# Sequence changes in a minibinder against a SixA phosphatase family protein

Target, a SixA phosphatase family protein from Catalimonadaceae: MVKKLFLGRHAESAEAVAGIKDIERDLTAKGYRDAPRVGKYLFEQNLLPDTVISSSAQRAKATAELMAEQLKYELHKINFSDDLYNASVRTLLKVVNEEQSTCNHLILLAHNPAISYLAEYLSNENIGSIVAGGMIILNFDIGSWEEVSEGNGEFYMYIQPDQIIF

Starting minibinder, 74 residues: QSIFKSDDEILESLQKLLQKSSVSDSARSKRIREVVRPILYAFARMFLVENEGDVSPEDKEEAQELKAELKKLQ

A model of the two together, with the target as the first chain:
């Protein structure tokens, strides 16, 4: 069976402002336009998630909720985790490895640079930095997410909000 | 002309209101965020509908209601 891991970077975020905690920084207007576009594209491609796990940072939360609305994914089922806020590659991989084997399509929404490094680590490809709101999808020929490891993911698709054509 | 032509400006205005309110943890600022965020989400949805699909009478009515709520915040 083929499992798909969707590695997403939150959409474009507002600049840091004195008096606003980083975890509370929100999306720009562009970020608010981009997130639904990515969700609609996934829906139209029949790339529907079984599980959505997201950083609890406001910018990731907004990205996840806006995508989920377009995906017809129930918002209350989104797993928001403080551990994904500015997480290391090792922490991100641990979250992936702990996912239930009944999940076939897993979306993980987090932050650069770690989300981009994880994509490169798992695919053994020189992917570079994932753009804001961008998503890398990797295929794995595995039965359990605990098998996800260095180099065993196959590049499937790179979604960039500004390159979506409906 | 479509009633959605100014939606980019509305979305930018809503995002700016959220940004300004985020400088403070006052009860008033928290209330502003609680009111504005759902409206912002609704306009993000309507922006997608306007630019990527046909606009239904129901969508037009919803957009007008959301714009009226936005004026209450200004």
């Amino acid at each position: 069976m083929v499992k798909k891991l969707f590695l997403g970077r939150h959409a474009e975020s507002a600049e840091a402002v004195a008096g606003i905690k980083d975890i509370e920084r929100d999306l720009t207007a562009k970020g608010y336009r981009d997130a639904p576009r990515v969700g609609k594209y996934l829906f139209e491609q029949n790339l529907l998630p079984d599980t959505v796990i997201s950083s609890s940072a406001q910018r990731a939360k907004a990205t996840a909720e806006l995508m989920a609305e377009q995906l017809k994914y129930e918002l209350h089922k989104i797993n928001f985790s403080d551990d994904l806020y500015n997480a290391s590659v090792r922490t991100l991989l641990k979250v992936v490895n702990e996912e239930q084997s009944t999940c076939n399509h897993l979306i993980l929404l987090a932050h650069n640079p770690a989300i981009s490094y994880l994509a490169e680590y798992l695919s053994n490809e020189n992917i570079g930095s994932i753009v804001a709101g961008g998503m890398i999808i990797l295929n794995f020929d595995i039965g359990s997410w605990e098998e996800v490891s260095e180099g065993n993911g196959e590049f499937y698709m790179y979604i960039q909000p500004d390159q979506i054509i409906f | 002309q479509s009633i959605f032509k100014s939606d980019d400006e509305i979305l930018e205005s809503l995002q700016k209101l959220l940004q300004k309110s985020s400088v403070s943890d006052s009860a008033r600022s928290k209330r502003i965020r609680e009111v504005v965020r759902p409206i912002l989400y609704a306009f993000a949805r309507m922006f997608l509908v306007e630019n990527e699909g046909d606009v239904s009478p129901e969508d037009k009515e919803e957009a007008q209601e959301l714009k009226a709520e936005l004026k209450k915040l200004q």

The site was a largely helical target surface, where Tyr32, Pro36 and Leu66 lay among charged residues such as Arg33, Glu65 and Glu69. Loops carrying Ile20, Asp26 and Ala29 bordered it. The binder met it mainly with helix 1 and helix 2.

All structures and binding changes below were predicted by a computational model, and none was observed experimentally. Each mutant was compared with the parent sequence, the best design up to that point. Changes always refer to binder residues.

## Gln15Trp + Tyr41Leu

Gln15, in helix 1, hydrogen-bonded to the backbone of target Leu27 and touched Thr28. Tyr41, in helix 2, lay against target Tyr32, Glu65 and Leu66 and hydrogen-bonded to Glu65. The mutant was far less likely to bind, by the model, and could not be placed reliably. Leucine lacks tyrosine's ring and hydroxyl, but the bulky tryptophan may also have contributed.

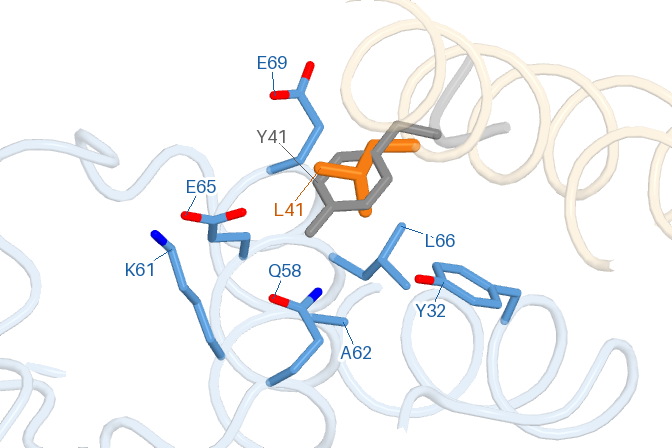
Tyr41Leu near target Tyr32, Glu65 and Leu66, with the old side chain gray, the new one orange and target residues blue. Only one of the repeated predictions is pictured each time, with dashes for its possible hydrogen bonds; the text counts only contacts that most of the models share.

## Gln15Trp + Phe47Glu + Leu48Trp

Alongside Gln15, two helix 2 residues changed: Phe47, which rested on target Arg33, and Leu48, which touched target Pro36, Arg37, Lys40 and Gln70. Predicted affinity was much lower, and the binding geometry was uncertain. Crowding by either tryptophan or loss of the nonpolar Phe47 could have been responsible.

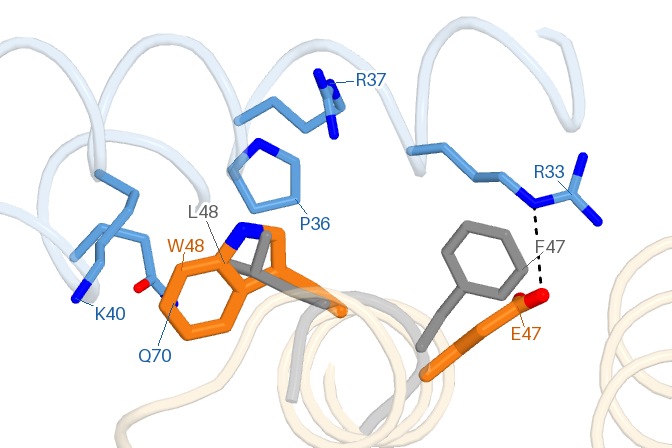
Leu48Trp and Phe47Glu with target Arg33, Pro36, Arg37 and Lys40.

## Glu12Asp + Tyr41Ile

Glu12, in helix 1, only grazed target Ala29, whereas Tyr41 reached several target side chains. This mutant was a poorer predicted binder, with no dependable placement. Losing the tyrosine seemed the likelier cause, although it was not tested alone.

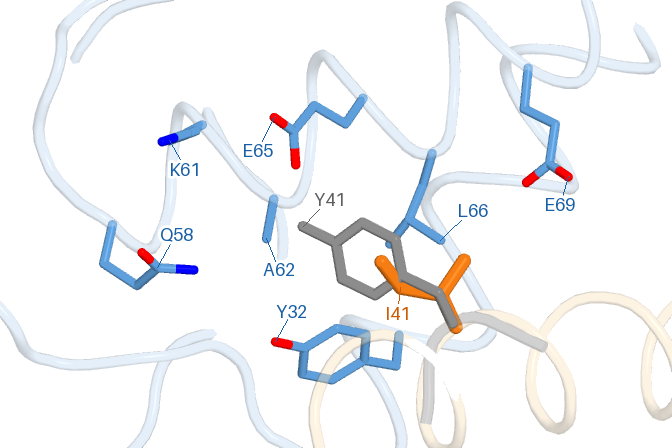
Tyr41Ile beside target Tyr32, Glu65 and Leu66.

## Leu48Thr

Leu48 lay against target Pro36, Arg37, Lys40 and Gln70. Replacing it left predicted affinity about the same, and the parent sequence was retained. Threonine kept Pro36 and Arg37, and a backbone hydrogen bond formed with Lys40, suggesting that leucine's full bulk was unnecessary.

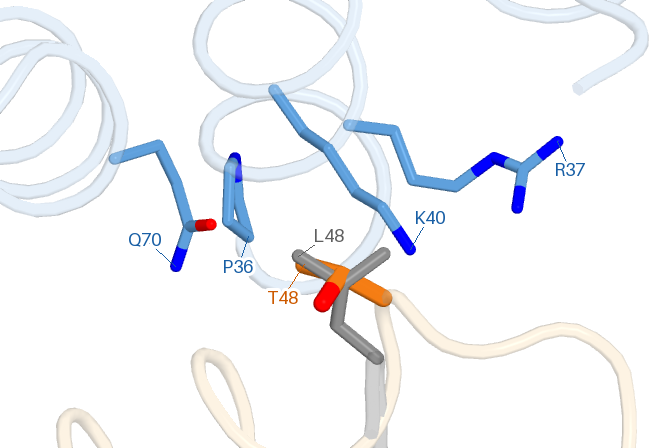
Leu48Thr with target Pro36, Arg37, Lys40 and Gln70.

## Asp8Ser

Asp8, in helix 1, formed a salt bridge with target Arg33. The change was computed to be roughly neutral and was not kept. Serine hardly reached Arg33, so the bridge apparently contributed little.

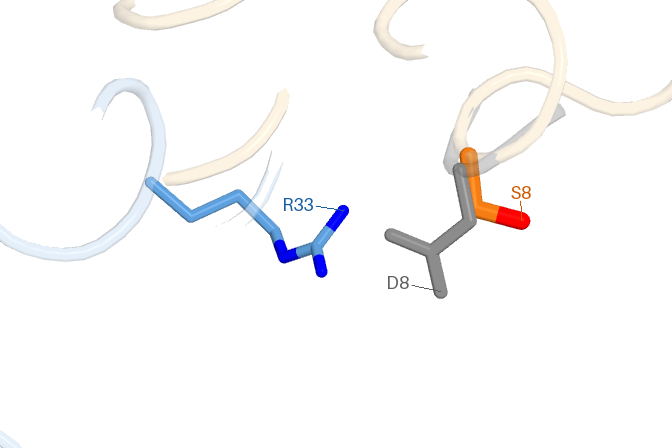
Asp8Ser beside target Arg33.

## Arg37Gln + Ala44Val + Leu48Ala

Binder Arg37, in helix 2, formed a salt bridge with target Asp26 and a hydrogen bond with Tyr32. Ala44 lightly touched target Tyr32, Pro36 and Leu66, and Leu48 also lay on Pro36. By the model, the mutant was less likely to bind, and its position was unresolved. Lost charge, crowding at 44 and reduced contact at 48 were all plausible causes.

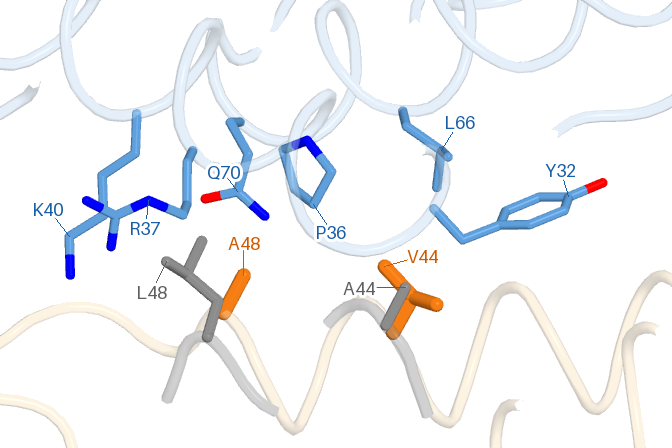
Leu48Ala and Ala44Val near target Tyr32, Pro36, Arg37 and Leu66.

## Leu40Phe

Leu40, in helix 2, sat against target Tyr32. This single change was computed to be strongly unfavorable. No reliable complex emerged, but the larger, rigid ring probably did not fit the space beside Tyr32.

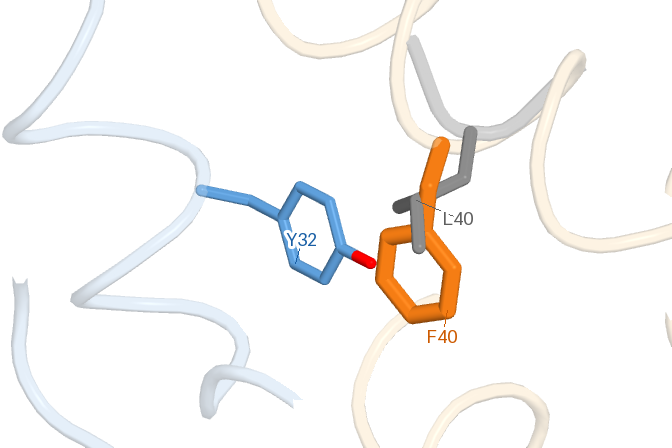
Leu40Phe next to target Tyr32.

## Leu11Asn + Leu18Ile + Glu52Lys

In helix 1, Leu11 touched target Ala29 and Arg33, and Leu18 brushed target Asp26 and Tyr32. Glu52, in a loop, formed a salt bridge with target Arg37, made a backbone hydrogen bond with Lys40 and touched Phe166. Predicted affinity was lower, without a trustworthy binding geometry. Lysine may have been repelled by the basic target residues, or asparagine may have weakened a nonpolar contact.

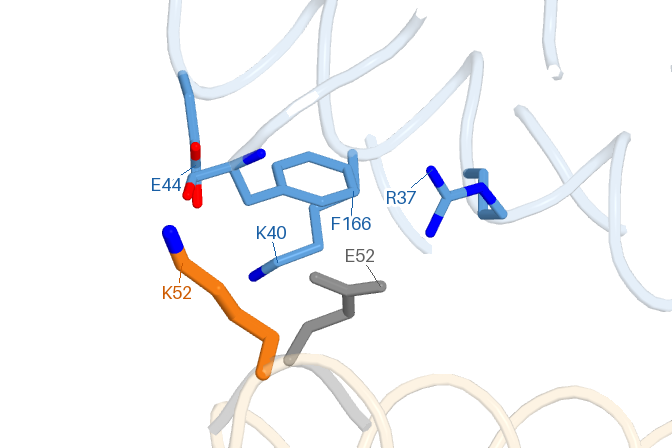
Glu52Lys with target Arg37, Lys40, Glu44 and Phe166.

## Ala42Ile

Ala42, in helix 2, had no persistent target contact. The mutant was a better predicted binder and became the parent sequence. Isoleucine also stayed clear of the target, and Phe47 lost its contact with target Arg33, so the contacts did not explain the gain. Improved packing within the binder was one possibility.

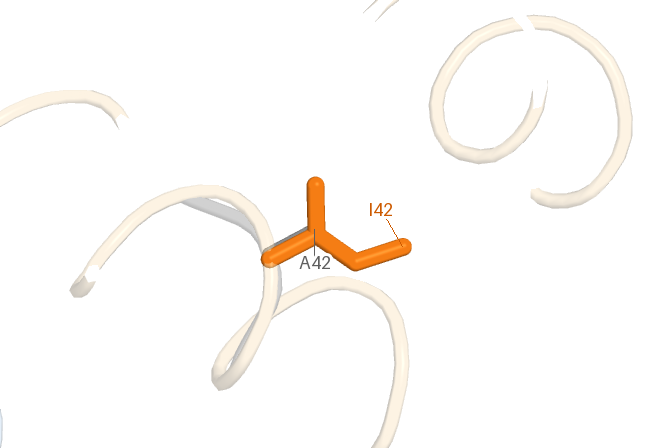
Ala42Ile, with no target residue close enough to be drawn.

## Gln15Leu + Val23Lys

Gln15 hydrogen-bonded to the backbone of target Leu27, and Val23, in helix 1, touched target Ile20. Predicted affinity was higher, and both changes entered the parent sequence. Leu15 lay against target Ala29 and Tyr32, while Lys23 kept Ile20. Binder Gln19 also reached Ile20, Phe47 regained target Arg33, and Leu11 lost it. Nonpolar contact at 15 may have outweighed the hydrogen bond, but neither change was isolated.

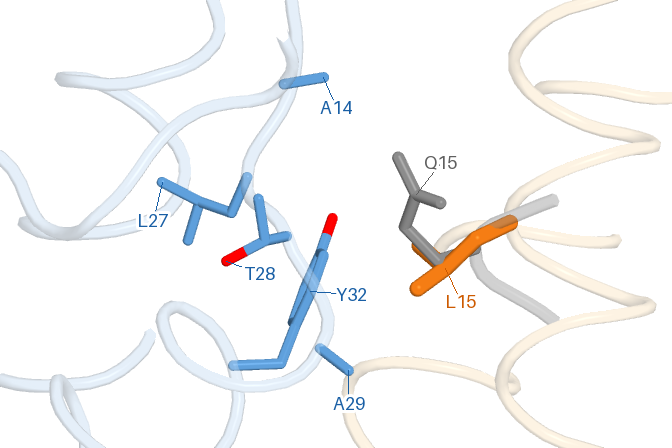
Gln15Leu near target Leu27, Thr28, Ala29 and Tyr32.

## Phe47Leu

Phe47 rested on target Arg33. The mutant was about as likely to bind, by the model, and was not adopted. Leucine kept the contact, suggesting that an aliphatic side chain served as well as a ring.

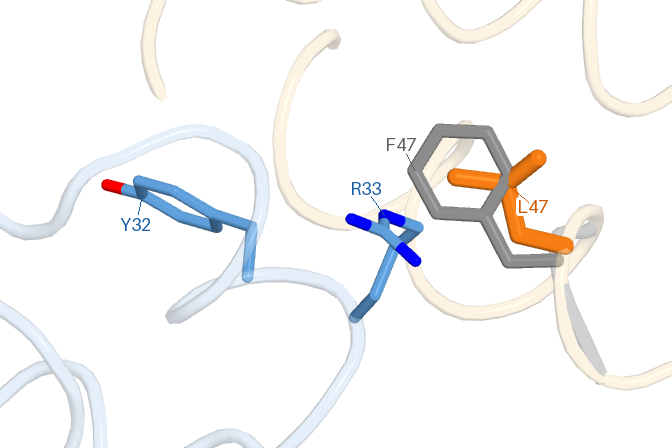
Phe47Leu with target Tyr32 and Arg33.

## Glu12Arg + Ala44Leu

Glu12 grazed target Ala29, and Ala44 now sat against target Tyr32. The pair produced a far poorer predicted binder that could not be positioned with confidence. Leucine probably crowded the close approach to Tyr32, although the charge reversal at 12 could also have mattered.

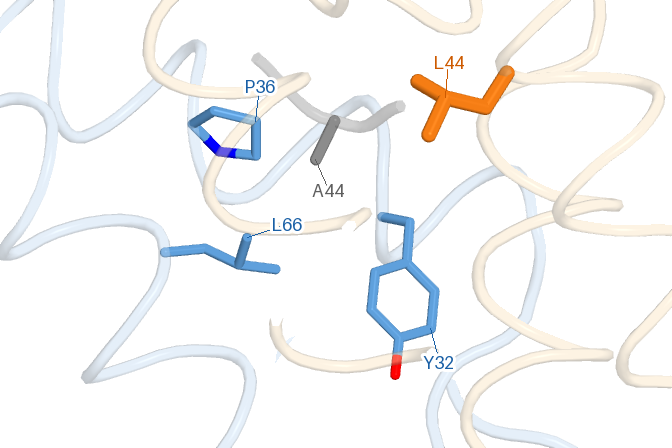
Ala44Leu, overlaid on the parent sequence's pose, near target Tyr32, Pro36 and Leu66.

## Tyr41Val + Ala44Phe + Phe47Trp

Tyr41 and Ala44 both touched target Tyr32, and Phe47 touched target Arg33. The combination was computed to be highly unfavorable, and its pose was uncertain. Removing the tyrosine while enlarging two neighbors probably spoiled the fit of helix 2.

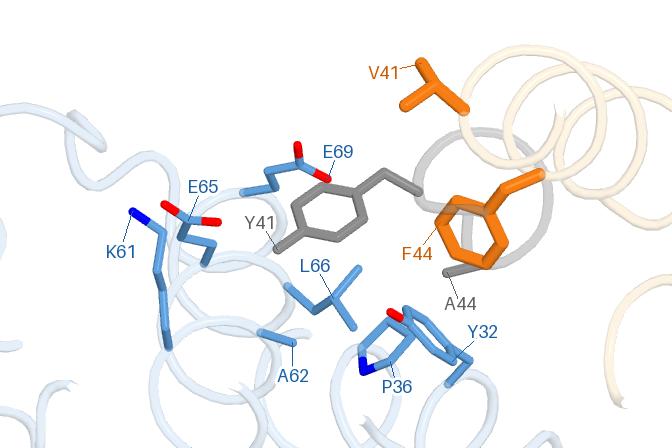
Tyr41Val and Ala44Phe, overlaid on the parent sequence's pose, with target Tyr32, Pro36, Glu65 and Leu66.

## Asp8Trp

Asp8 still paired with target Arg33. Predicted affinity was essentially unchanged, and aspartate stayed. Tryptophan lay across target Ala29, Lys30 and Arg33. Together with the serine result, this suggested a permissive position where extra contact brought no net benefit.

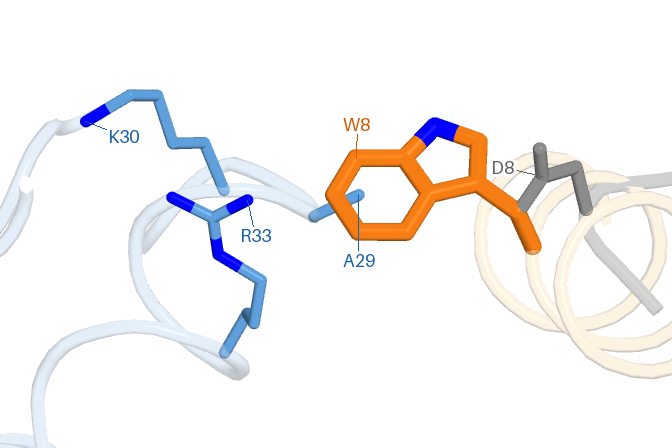
Asp8Trp against target Ala29, Lys30 and Arg33.

## Ser6Gln + Arg37Ser + Tyr41Ile

Ser6, in helix 1, made no lasting target contact. Binder Arg37 paired with target Asp26 and touched Gln58, while Tyr41 spanned target Tyr32, Glu65 and Leu66. The model made this mutant much less likely to bind. Gln6 and Ser37 had no stable contacts, Ile41 only skimmed target Tyr32, Leu66 and Glu69, and Lys23 lost target Ile20. Losing both the salt bridge and the tyrosine contacts probably explained the decline.

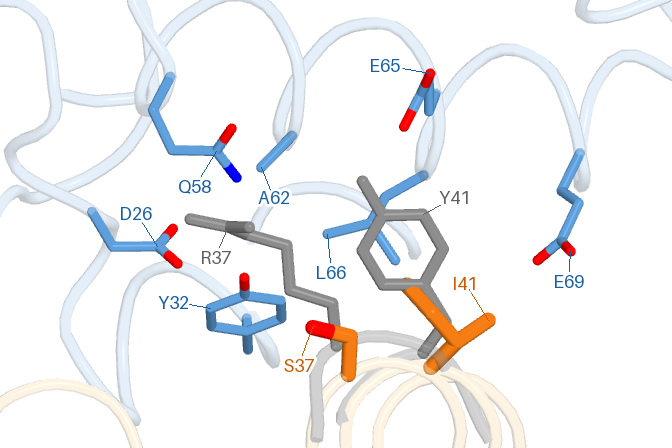
Tyr41Ile and Arg37Ser with target Asp26, Tyr32, Gln58, Glu65 and Leu66.

## Leu18Trp + Lys23Arg + Phe47Ile

Leu18 touched target Asp26, Lys23 touched target Ile20, and Phe47 touched target Arg33. The mutant was a comparable predicted binder and was not carried forward. Trp18 made marginal contact with target Ile20 and Glu24, Arg23 lost its contact, and Ile47 kept Arg33. Binder Glu52 gained a salt bridge with target Lys40, which may have offset the losses.

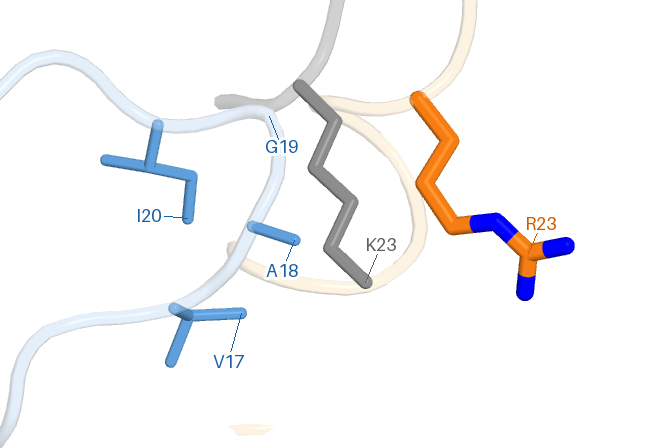
Lys23Arg beside target Val17, Ala18, Gly19 and Ile20.

## Arg45Gln + Phe47Tyr + Leu48Phe

Arg45, in helix 2, formed a salt bridge with target Glu69. Phe47 lay on target Arg33, and Leu48 on target Pro36, Arg37, Lys40 and Gln70. Predicted affinity fell sharply. Gln45 touched Glu69 and hydrogen-bonded to target Gln70 and the Leu66 backbone, Tyr47 kept Arg33, and Tyr41 gained target Ala62. Phe48 shifted to target Tyr32, Arg33 and Pro36. The new contacts apparently did not compensate for the lost charge pair, the displacement at 48, or both.

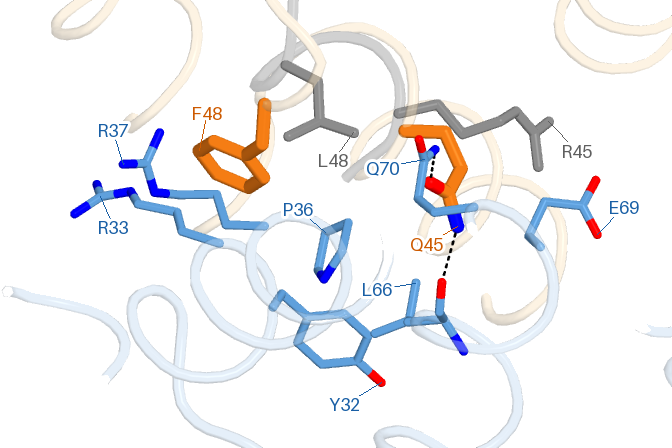
Leu48Phe and Arg45Gln with target Tyr32, Arg33, Pro36, Glu69 and Gln70.

## Gln1Met + Leu11Met + Leu48Met

Gln1, at the terminus, had no regular target contact. Leu11 touched target Ala29, and Leu48 lay against target Pro36, Arg37, Lys40 and Gln70. The changes were computed to be favorable and were kept. Met11 reached target Tyr32 as well as Ala29, Met48 retained all but Gln70, and Met1 stayed off the interface. Flexible methionines may have fitted the surface better, although their individual effects were unresolved.

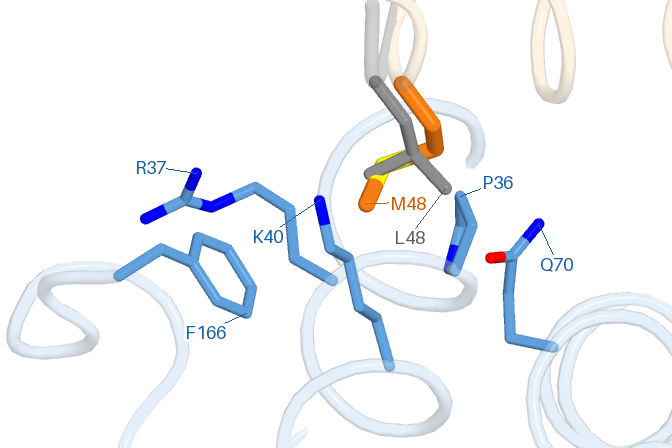
Leu48Met with target Pro36, Arg37, Lys40, Gln70 and Phe166.

## Final design

The best design carried Gln1Met + Leu11Met + Gln15Leu + Val23Lys + Ala42Ile + Leu48Met. It was a far better predicted binder than the starting sequence, with a confidently modelled interface.

Final sequence: MSIFKSDDEIMESLLKLLQKSSKSDSARSKRIREVVRPILYIFARMFMVENEGDVSPEDKEEAQELKAELKKLQ

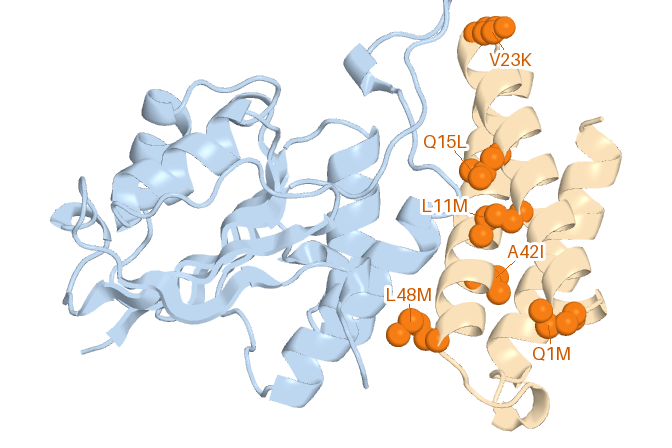
The final complex, with the target pale blue, the binder pale orange and side chains that differ from the start as orange spheres.

## What the predictions favored at this site

The predictions favored a close nonpolar fit around target Tyr32, supplied by binder Met11, Leu15, Leu40, Tyr41 and Ala44. They also favored keeping Tyr41 hydrogen-bonded to target Glu65, and binder Arg37 and Arg45 paired with target Asp26 and Glu69. Every mutant lacking one of these three was a poorer predicted binder, although each carried other changes.

Position 48 accepted leucine, methionine or threonine over target Pro36, and position 47 accepted phenylalanine, leucine or isoleucine against target Arg33. Position 8 was permissive, and isoleucine was preferred to alanine at 42 despite making no steady contact.

The clearest change to avoid was phenylalanine at 40. On weaker evidence from combined changes, the predictions also disfavored anything larger than alanine at 44, aromatic rings at 48, tryptophan at 15 and lysine at 52.